# Swapping side chains on a minibinder against a Panacea domain protein

The target was a bacterial antitoxin SocA-like Panacea domain-containing protein.

Target sequence: MYSIYQIAGWFFSKEYAMSSKKLQKLCWYAYSWYIALNSDPEDGHLERLITDVPGAEAWVHGPVFRDLYTDFRYNEYTKTKNAQIENLDKDTLDFLERIWNVYGSFSGEQLEEMTHNEAPWMNARKDVDKFESSNKLINDRDIFQEYLNR

Starting minibinder sequence: DPRHVDVRLRRRARVRRVLPVNDATDELDRVELIVDIERLPDGSLRAEASLRTKQPEARAGAFVLPGGIVAAVVVYPDGDELVPRLFEIRVR

Modelled complex:
Amino acid sequence: MYSIYQIAGWFFSKEYAMSSKKLQKLCWYAYSWYIALNSDPEDGHLERLITDVPGAEAWVHGPVFRDLYTDFRYNEYTKTKNAQIENLDKDTLDFLERIWNVYGSFSGEQLEEMTHNEAPWMNARKDVDKFESSNKLINDRDIFQEYLNR
Amino acid sequence: DPRHVDVRLRRRARVRRVLPVNDATDELDRVELIVDIERLPDGSLRAEASLRTKQPEARAGAFVLPGGIVAAVVVYPDGDELVPRLFEIRVR
């Protein structure tokens, strides 16, 4: 499928001055809904849109893709800005437009608050104090359960 | 269950839902979900969600799932939370 930098790069093409928090959460919702919509639970296999990372980590301020954070914090988004987004196929572009139509007009702070009220993030932090740092990966099966059962 | 609706269509249908707002019988906070569903000539479905509301923060989108199911995702203010809600529409 695609890299975290290609998906993030596509969201950059929609909004020039997007905050790092907003970008992370949009990538999170694209990752999450793809799993929910394209996976077969009887199969035991979950389908992933983003395949160059192990998933998102349950940070204090919501889900974060660590490699994307590193590109932001230490690399001025160079990988994200240079990603080949023209390689995204038509079905993926249509999917990302639908994610954008639902989530794209929210602020990063609104998106963060939304993730704090969802089981995937909450479950990954169940043994972590409210303001304690954590890099625990969010469970893909919890994502599947959250969005199709909510 | 109000989150699950069955609909029968040959070509087009429109599903309407007034969404619950907690604490409020405040009519200014009303949010109505509208899901337009079309059956294409190849038998597949196309769906679009929209909202009728004065709430500027409310958003909706639709996803077509296997088995003739349309998932409408709605995010709207309900108290001090802004949490996605899911409505499933089974199409026959």

All the complexes described here were modeled, and every binding outcome is a prediction drawn from them, not a measurement.

## The hydrophobic face of the sheet

Introducing R3K, E57D, F63M and L82E was predicted to lower binding. In the starting binder, Phe63 lay against target Leu37, Phe95, Arg98 and Ile99, and Leu82 against target Phe106 and Met114. Binder Arg3 and Glu57 hydrogen-bonded to the target's Arg150 backbone and Gln110, respectively. The variant could not be placed reliably. Losing an aromatic ring and putting a charge on a greasy patch were plausible costs, but no swap was isolated.

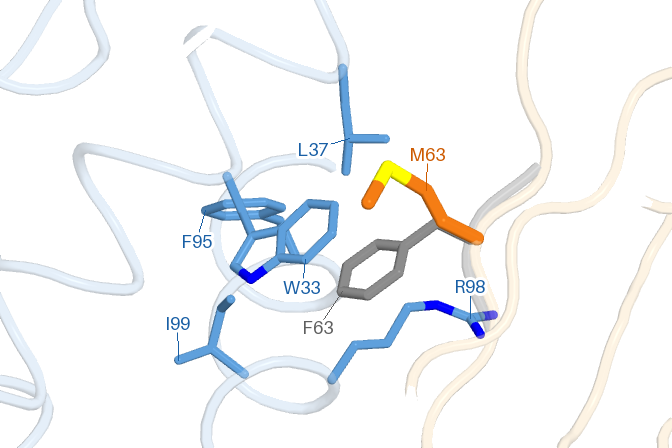
F63M laid onto the earlier pose, with the old side chain gray, the new one orange, and target Trp33, Leu37, Phe95, Arg98 and Ile99 blue. These views use one predicted model apiece and draw its polar contacts as dashes; only those that persist from model to model count as bonds in the text.

With V75L made alone, predicted recognition of the target deteriorated. Binder Val75, on strand 6, had nestled among target Val102, Tyr103, Phe106 and Met114, and the leucine version gave no trustworthy pose. Leucine is also hydrophobic but reaches farther, which suggests a pocket with little spare room.

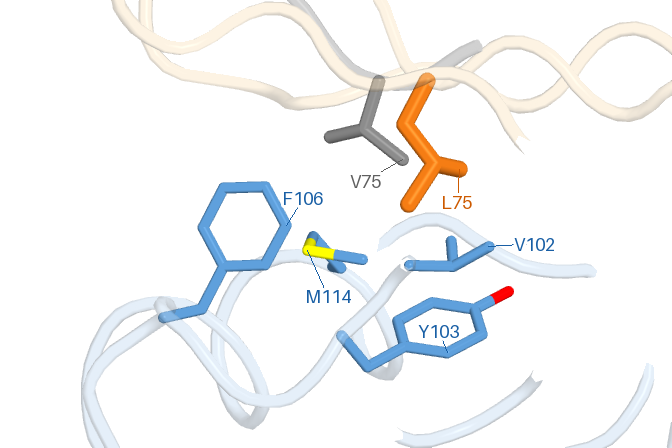
V75L beside target Val102, Tyr103, Phe106 and Met114.

The E57P, D80N and L82F variant was compared with the current lead, still the starting design, and its predicted binding was worse. No dependable pose emerged. Proline could not have kept binder Glu57's hydrogen bond to target Gln110, and phenylalanine added bulk near target Phe106 and Met114. The binder's loop residue Asp80 had only grazed target Glu113.

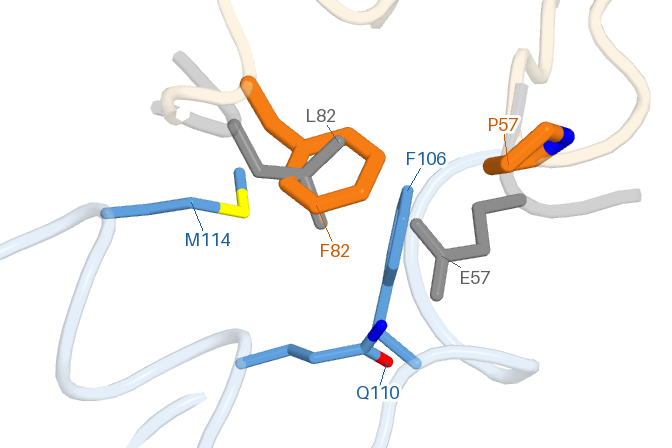
L82F and E57P near target Phe106, Gln110 and Met114.

One would expect the L65F variant to bind about as tightly as the current lead, and it was not kept. Either side chain at this strand 5 position rested on target Leu37, so the ring apparently added little. Elsewhere, binder Val73 gained contact with target Val102, while binder Glu57 lost its bond to target Gln110.

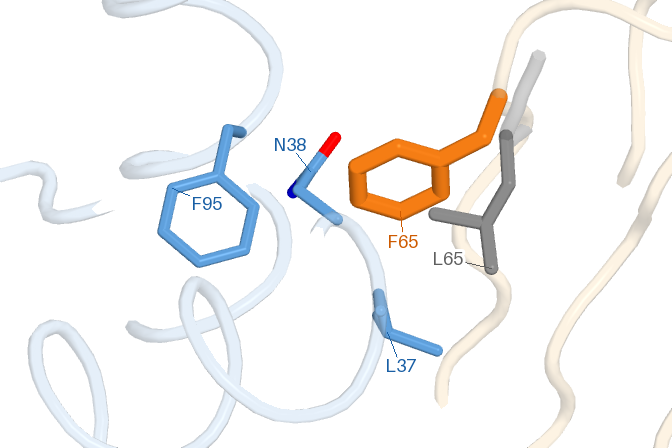
L65F near target Leu37, Asn38 and Phe95, with the old binder laid onto the new pose.

Combining L65F with V75R, V83F and L86H lowered predicted binding and left the placement uncertain. On strand 7, binder Val83 had leaned on target Arg150, and binder Leu86 on target Trp33 and Leu148. A long, charged arginine in place of Val75 seemed a poor match for its hydrophobic pocket, although the polar histidine or the extra rings may also have contributed.

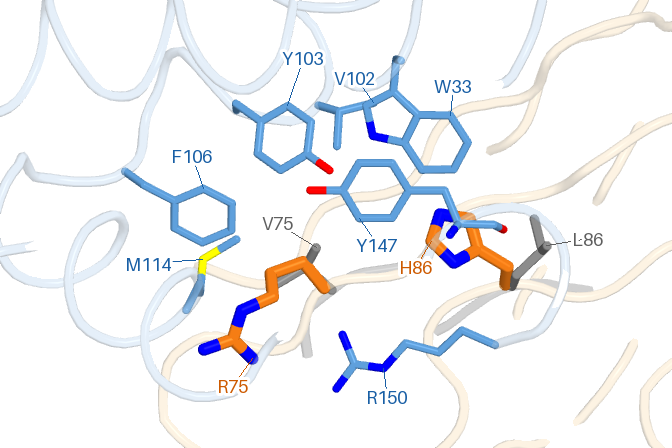
V75R and L86H laid onto the earlier pose, with target Trp33, Val102, Tyr103, Phe106, Met114, Tyr147 and Arg150.

## Strand 7 and its surroundings

When R3H, R11K and E88R were made, predicted recognition improved greatly, and this variant became the current lead. Binder Glu88 had made no lasting contact, whereas Arg88 lay against target Arg150 and hydrogen-bonded to the backbone of target Tyr147 and Arg150. Arginine can donate hydrogen bonds to carbonyls exposed at a helix end, making it a plausible contributor, though it was never tested alone.

Binder His3 gave up Arg3's hold on target Arg150, and loop position 11 made no stable contact either way. Binder Val73 picked up target Val102, binder Glu57 let go of target Gln110, and binder Glu81 ended up close to target Glu113.

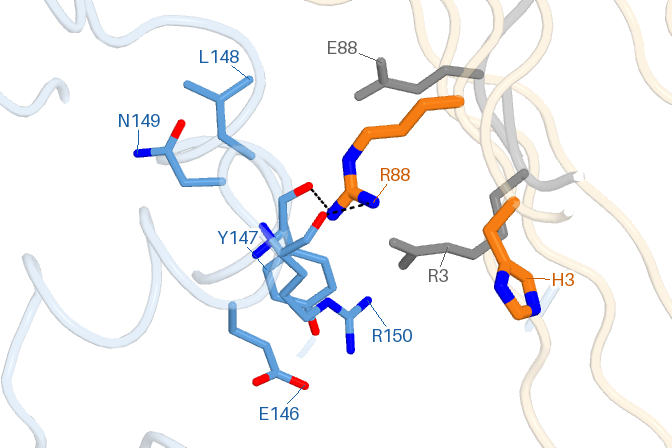
E88R and R3H beside target Glu146, Tyr147, Leu148, Asn149 and Arg150.

Set against this new lead, E81Q was judged far better in predicted binding and was carried forward. Glutamine has roughly glutamate's shape without its charge, so it probably relieved repulsion from target Glu113. Binder Gln81 itself only brushed target Asn117. Meanwhile, binder Glu57 regained target Gln110, and binder Leu86 met target Leu148 and formed a backbone-to-backbone hydrogen bond with target Arg150. Binder Pro84 lost contact with target Met114.

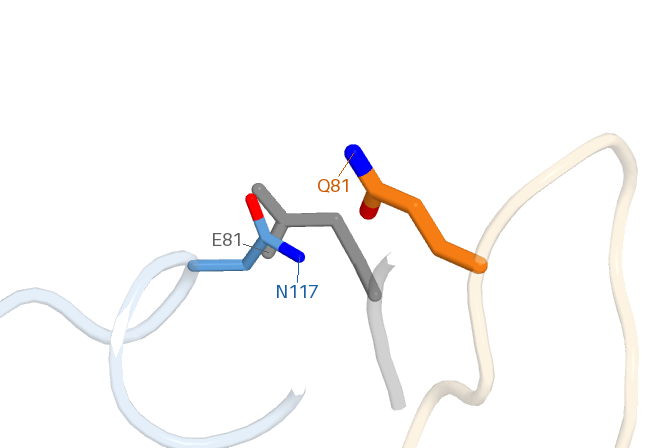
E81Q near target Asn117, with the old binder laid onto the new pose.

The L82Y variant was expected to bind about as tightly as the current lead and was not adopted. Binder Tyr82 kept the packing against target Phe106 and Met114 and added a hydrogen bond to target Gln110. Binder Val75 gained target Met114, but a bond that binder His3 made to the target's Arg150 backbone in this lead disappeared. The site evidently had room for a ring, without net benefit.

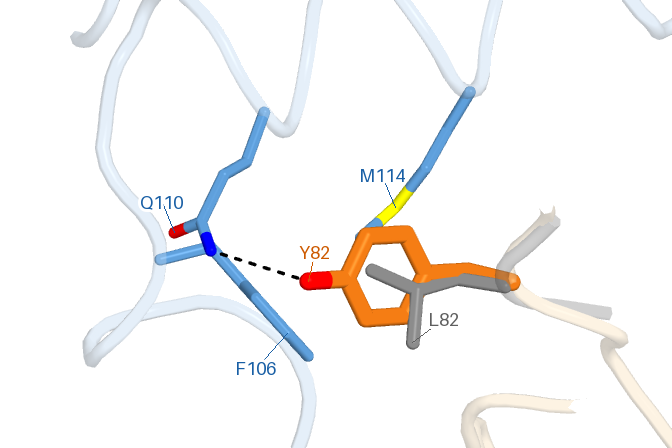
L82Y against target Phe106, Gln110 and Met114.

Introducing R85E was predicted to lower binding sharply. Binder Arg85 had only skimmed target Arg150, and Glu85 held no contact, so the local contacts hardly explained the drop. Elsewhere, binder His3 and Glu57 lost their hydrogen bonds and binder Val75 traded target Tyr103 for Met114, while binder Phe63 reached target Trp33 and binder Leu82 reached target Gln110. The new negative charge may have shifted how the sheet sat.

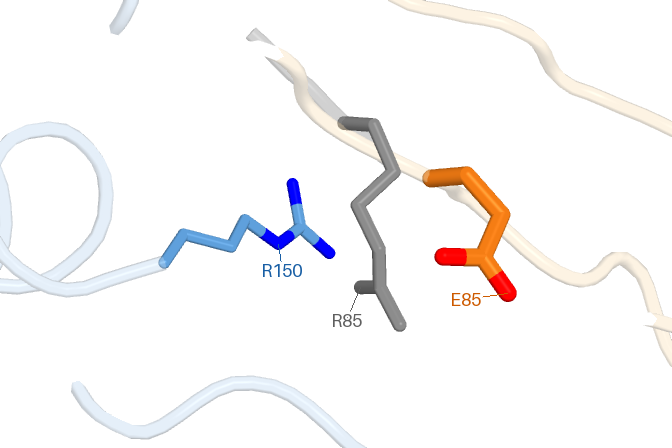
R85E near target Arg150.

With R59Y, A60Q and Q81S, modeled recognition deteriorated severely, and no convincing pose was found. On strand 5, binder Arg59 had stretched across target Val102 and Phe106 while hydrogen-bonding to target Ser105, a double role that a rigid tyrosine might not fill. Binder Ala60 had lightly touched target Asn101 and Val102, where glutamine could have caused crowding. Neither effect could be separated from that of Q81S.

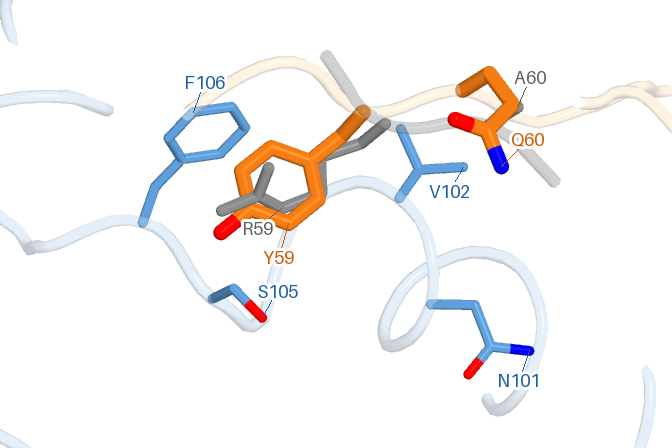
R59Y and A60Q beside target Asn101, Val102, Ser105 and Phe106.

The L86V variant was weighed against the current lead, and its computed binding was far worse. Binder Val86 still touched target Trp33 but lost target Leu148 and Arg150, including the backbone hydrogen bond. Leucine's extra reach probably held the end of the target chain against strand 7, which would explain how a side-chain swap could cost a backbone bond.

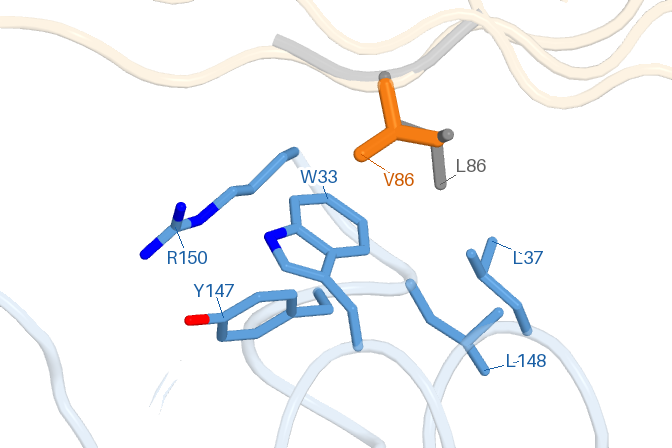
L86V among target Trp33, Leu37, Tyr147, Leu148 and Arg150.

## The center of the sheet and its rim

One would expect the H3R, T25P, V73I and P77R variant to bind more tightly, and it became the current lead. The restored binder Arg3 lay on target Arg150 and hydrogen-bonded to the backbone of target Asn149 and Arg150. On strand 6, binder Ile73 kept valine's partners, target Trp33 and Val102, perhaps filling the space better, and binder Val75 gained target Met114. Binder positions 25 and 77 had no persistent contact before or after. The credit belonged to the group.

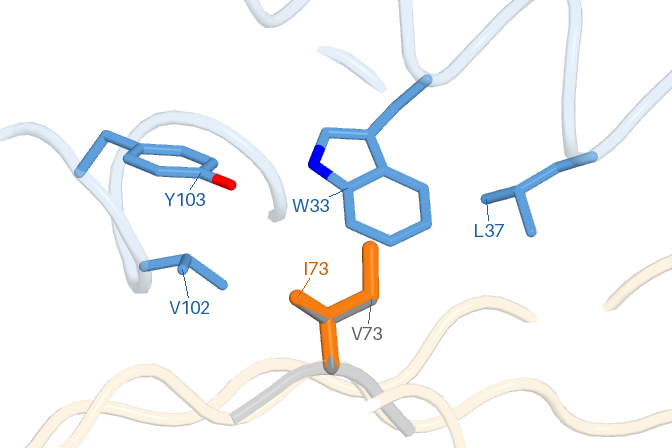
V73I beside target Trp33, Leu37, Val102 and Tyr103.

Introducing A60V, A62W, Q81E and R85A was predicted to leave binding about the same, so the lead stood. Binder Trp62, on strand 5, packed against target Arg98 and bonded to it through the backbone. That may have offset the loss of binder Ala47's backbone bond and binder Glu48's salt bridge to the same arginine. Binder Arg3 also lost target Asn149, while binder positions 60, 81 and 85 remained marginal contacts. In this company, at least, Glu81 was tolerated and Arg85 was dispensable.

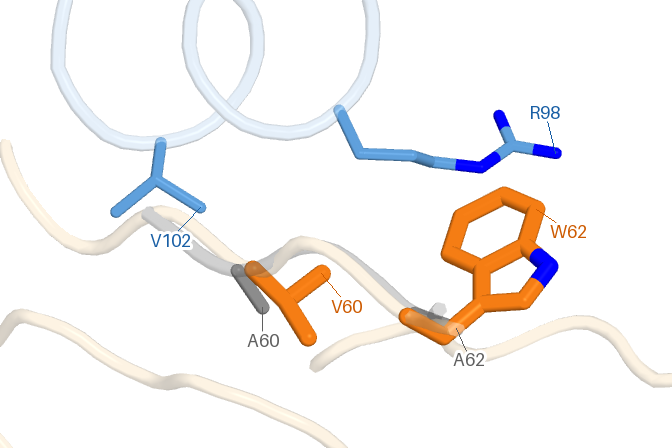
A62W and A60V near target Arg98 and Val102.

When H4N, D29N and A72V were made, predicted recognition continued essentially unaltered, and the swaps were not kept. These binder positions, on strand 1, a loop and strand 6, did not engage the target in either form.

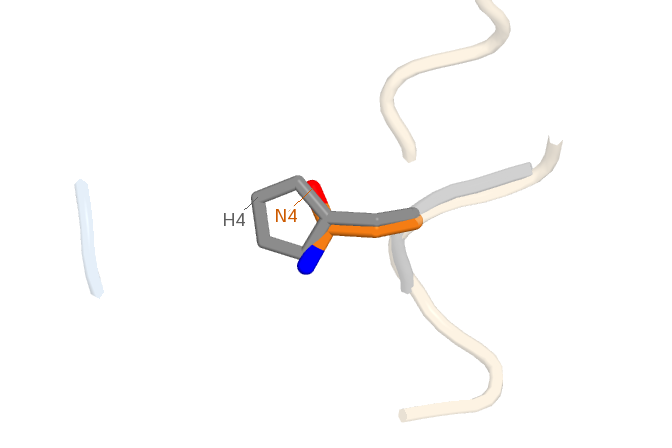
H4N, with no target residue close enough to draw.

The E48N, A62S, R85M and L86F variant was judged far worse than the current lead in predicted binding. On strand 4, the binder lost both Glu48's salt bridge and Ala47's backbone bond to target Arg98, although binder Ser62 gained a backbone bond there. Binder Phe86 lay on target Trp33 and Leu37, abandoning target Leu148 and Arg150, and binder Met85 made no lasting contact. Since similar losses at target Arg98 had been tolerated alongside A62W, and L86V had also released the target's tail, position 86 was the likelier cause.

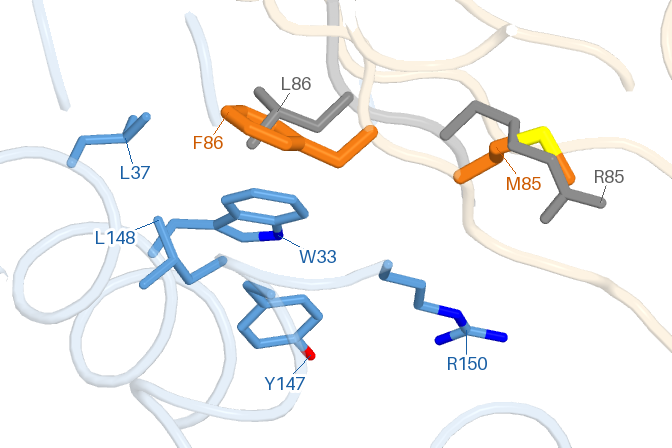
L86F and R85M with target Trp33, Leu37, Tyr147, Leu148 and Arg150.

The R3K, A62G, I73E and L82K variant was expected to bind far more weakly, and it had no reliable pose. It put charges where binder Ile73 had covered target Trp33 and Val102 and binder Leu82 had covered target Phe106 and Met114. Burying unpaired charges is costly and probably mattered here. Glycine may also have loosened strand 5, and lysine may not have reproduced binder Arg3's hydrogen bonds.

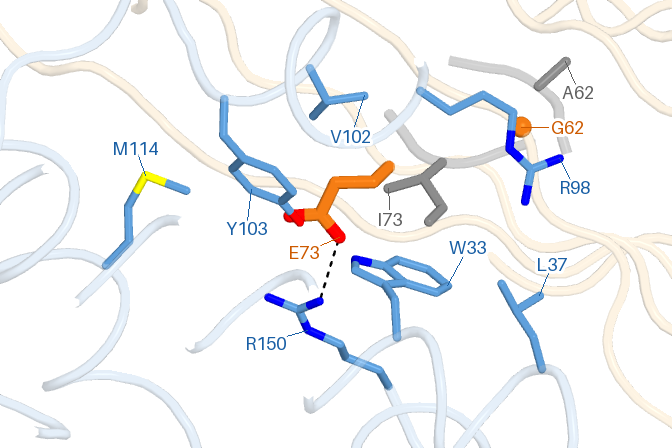
I73E and A62G with target Trp33, Leu37, Arg98, Val102, Tyr103, Met114 and Arg150.

Introducing A62V, A71S and L82A lowered predicted binding. Binder Ala82 still met target Met114 but no longer reached target Phe106. That lost packing seemed the most likely cost, because binder Val62 gained a backbone bond to target Arg98 and binder Ser71 grazed target Leu37 much as alanine had.

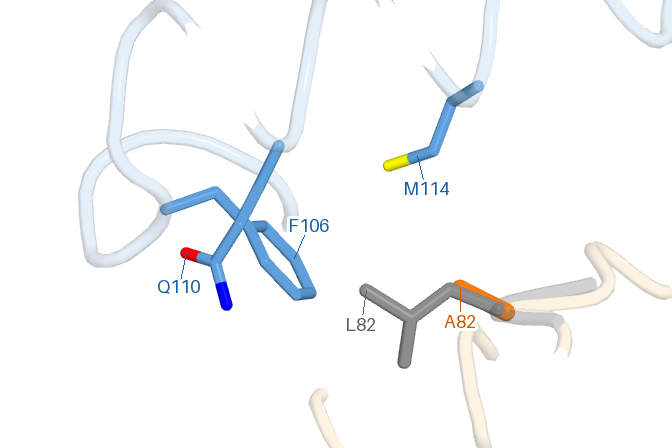
L82A near target Phe106, Gln110 and Met114.

With D1S, H4N, R10G and D29N, modeled recognition stayed about the same, and the lead was unchanged. None of these binder positions, in loops and strand 1, held on to the target before or after. Binder Arg3 lost its bond to the target's Asn149 backbone at no evident cost.

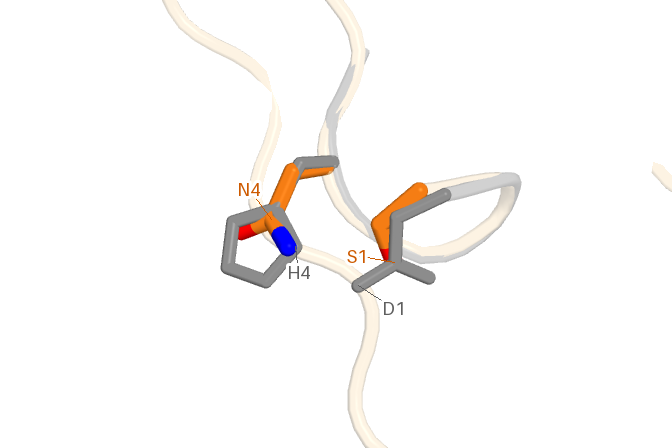
D1S and H4N, with no target residue near enough to show.

## The interface as a whole

The best design came from the H3R, T25P, V73I and P77R variant. It differed from the start by R11K, T25P, V73I, P77R, E81Q and E88R, and it was predicted to bind far better, with a confidently modeled interface.

Final sequence: DPRHVDVRLRKRARVRRVLPVNDAPDELDRVELIVDIERLPDGSLRAEASLRTKQPEARAGAFVLPGGIVAAIVVYRDGDQLVPRLFRIRVR

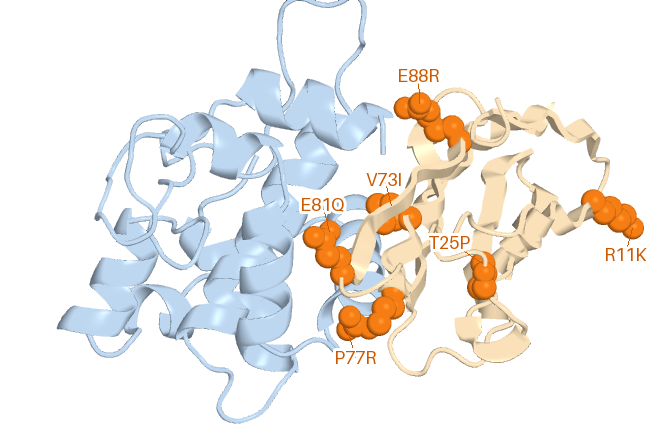
The whole final complex, with the target pale blue, the binder pale orange, and side chains that differ from the start as orange spheres.

The predictions favored a hydrophobic sheet face with carefully sized side chains. On the binder, that meant Phe63 against target Leu37, Phe95 and Ile99, isoleucine or valine at 73 against target Trp33 and Val102, and a compact Val75 beside target Tyr103 and Phe106. Binder position 82 accepted leucine or tyrosine across target Phe106 and Met114, while position 86 did best with leucine, linking target Trp33 to Leu148 and Arg150.

Around that core, the favored binder had arginines at 3 and 88 near the target's tail, Arg59 beside target Ser105, Glu48 paired with target Arg98, Glu57 bonded to target Gln110, and a neutral Gln81. The predictions argued against charges at binder positions 73, 75 and 82, though these were only tried alongside other swaps. They also disfavored enlarging Val75, replacing Leu86, and placing glutamate at 85 or, less consistently, at 81.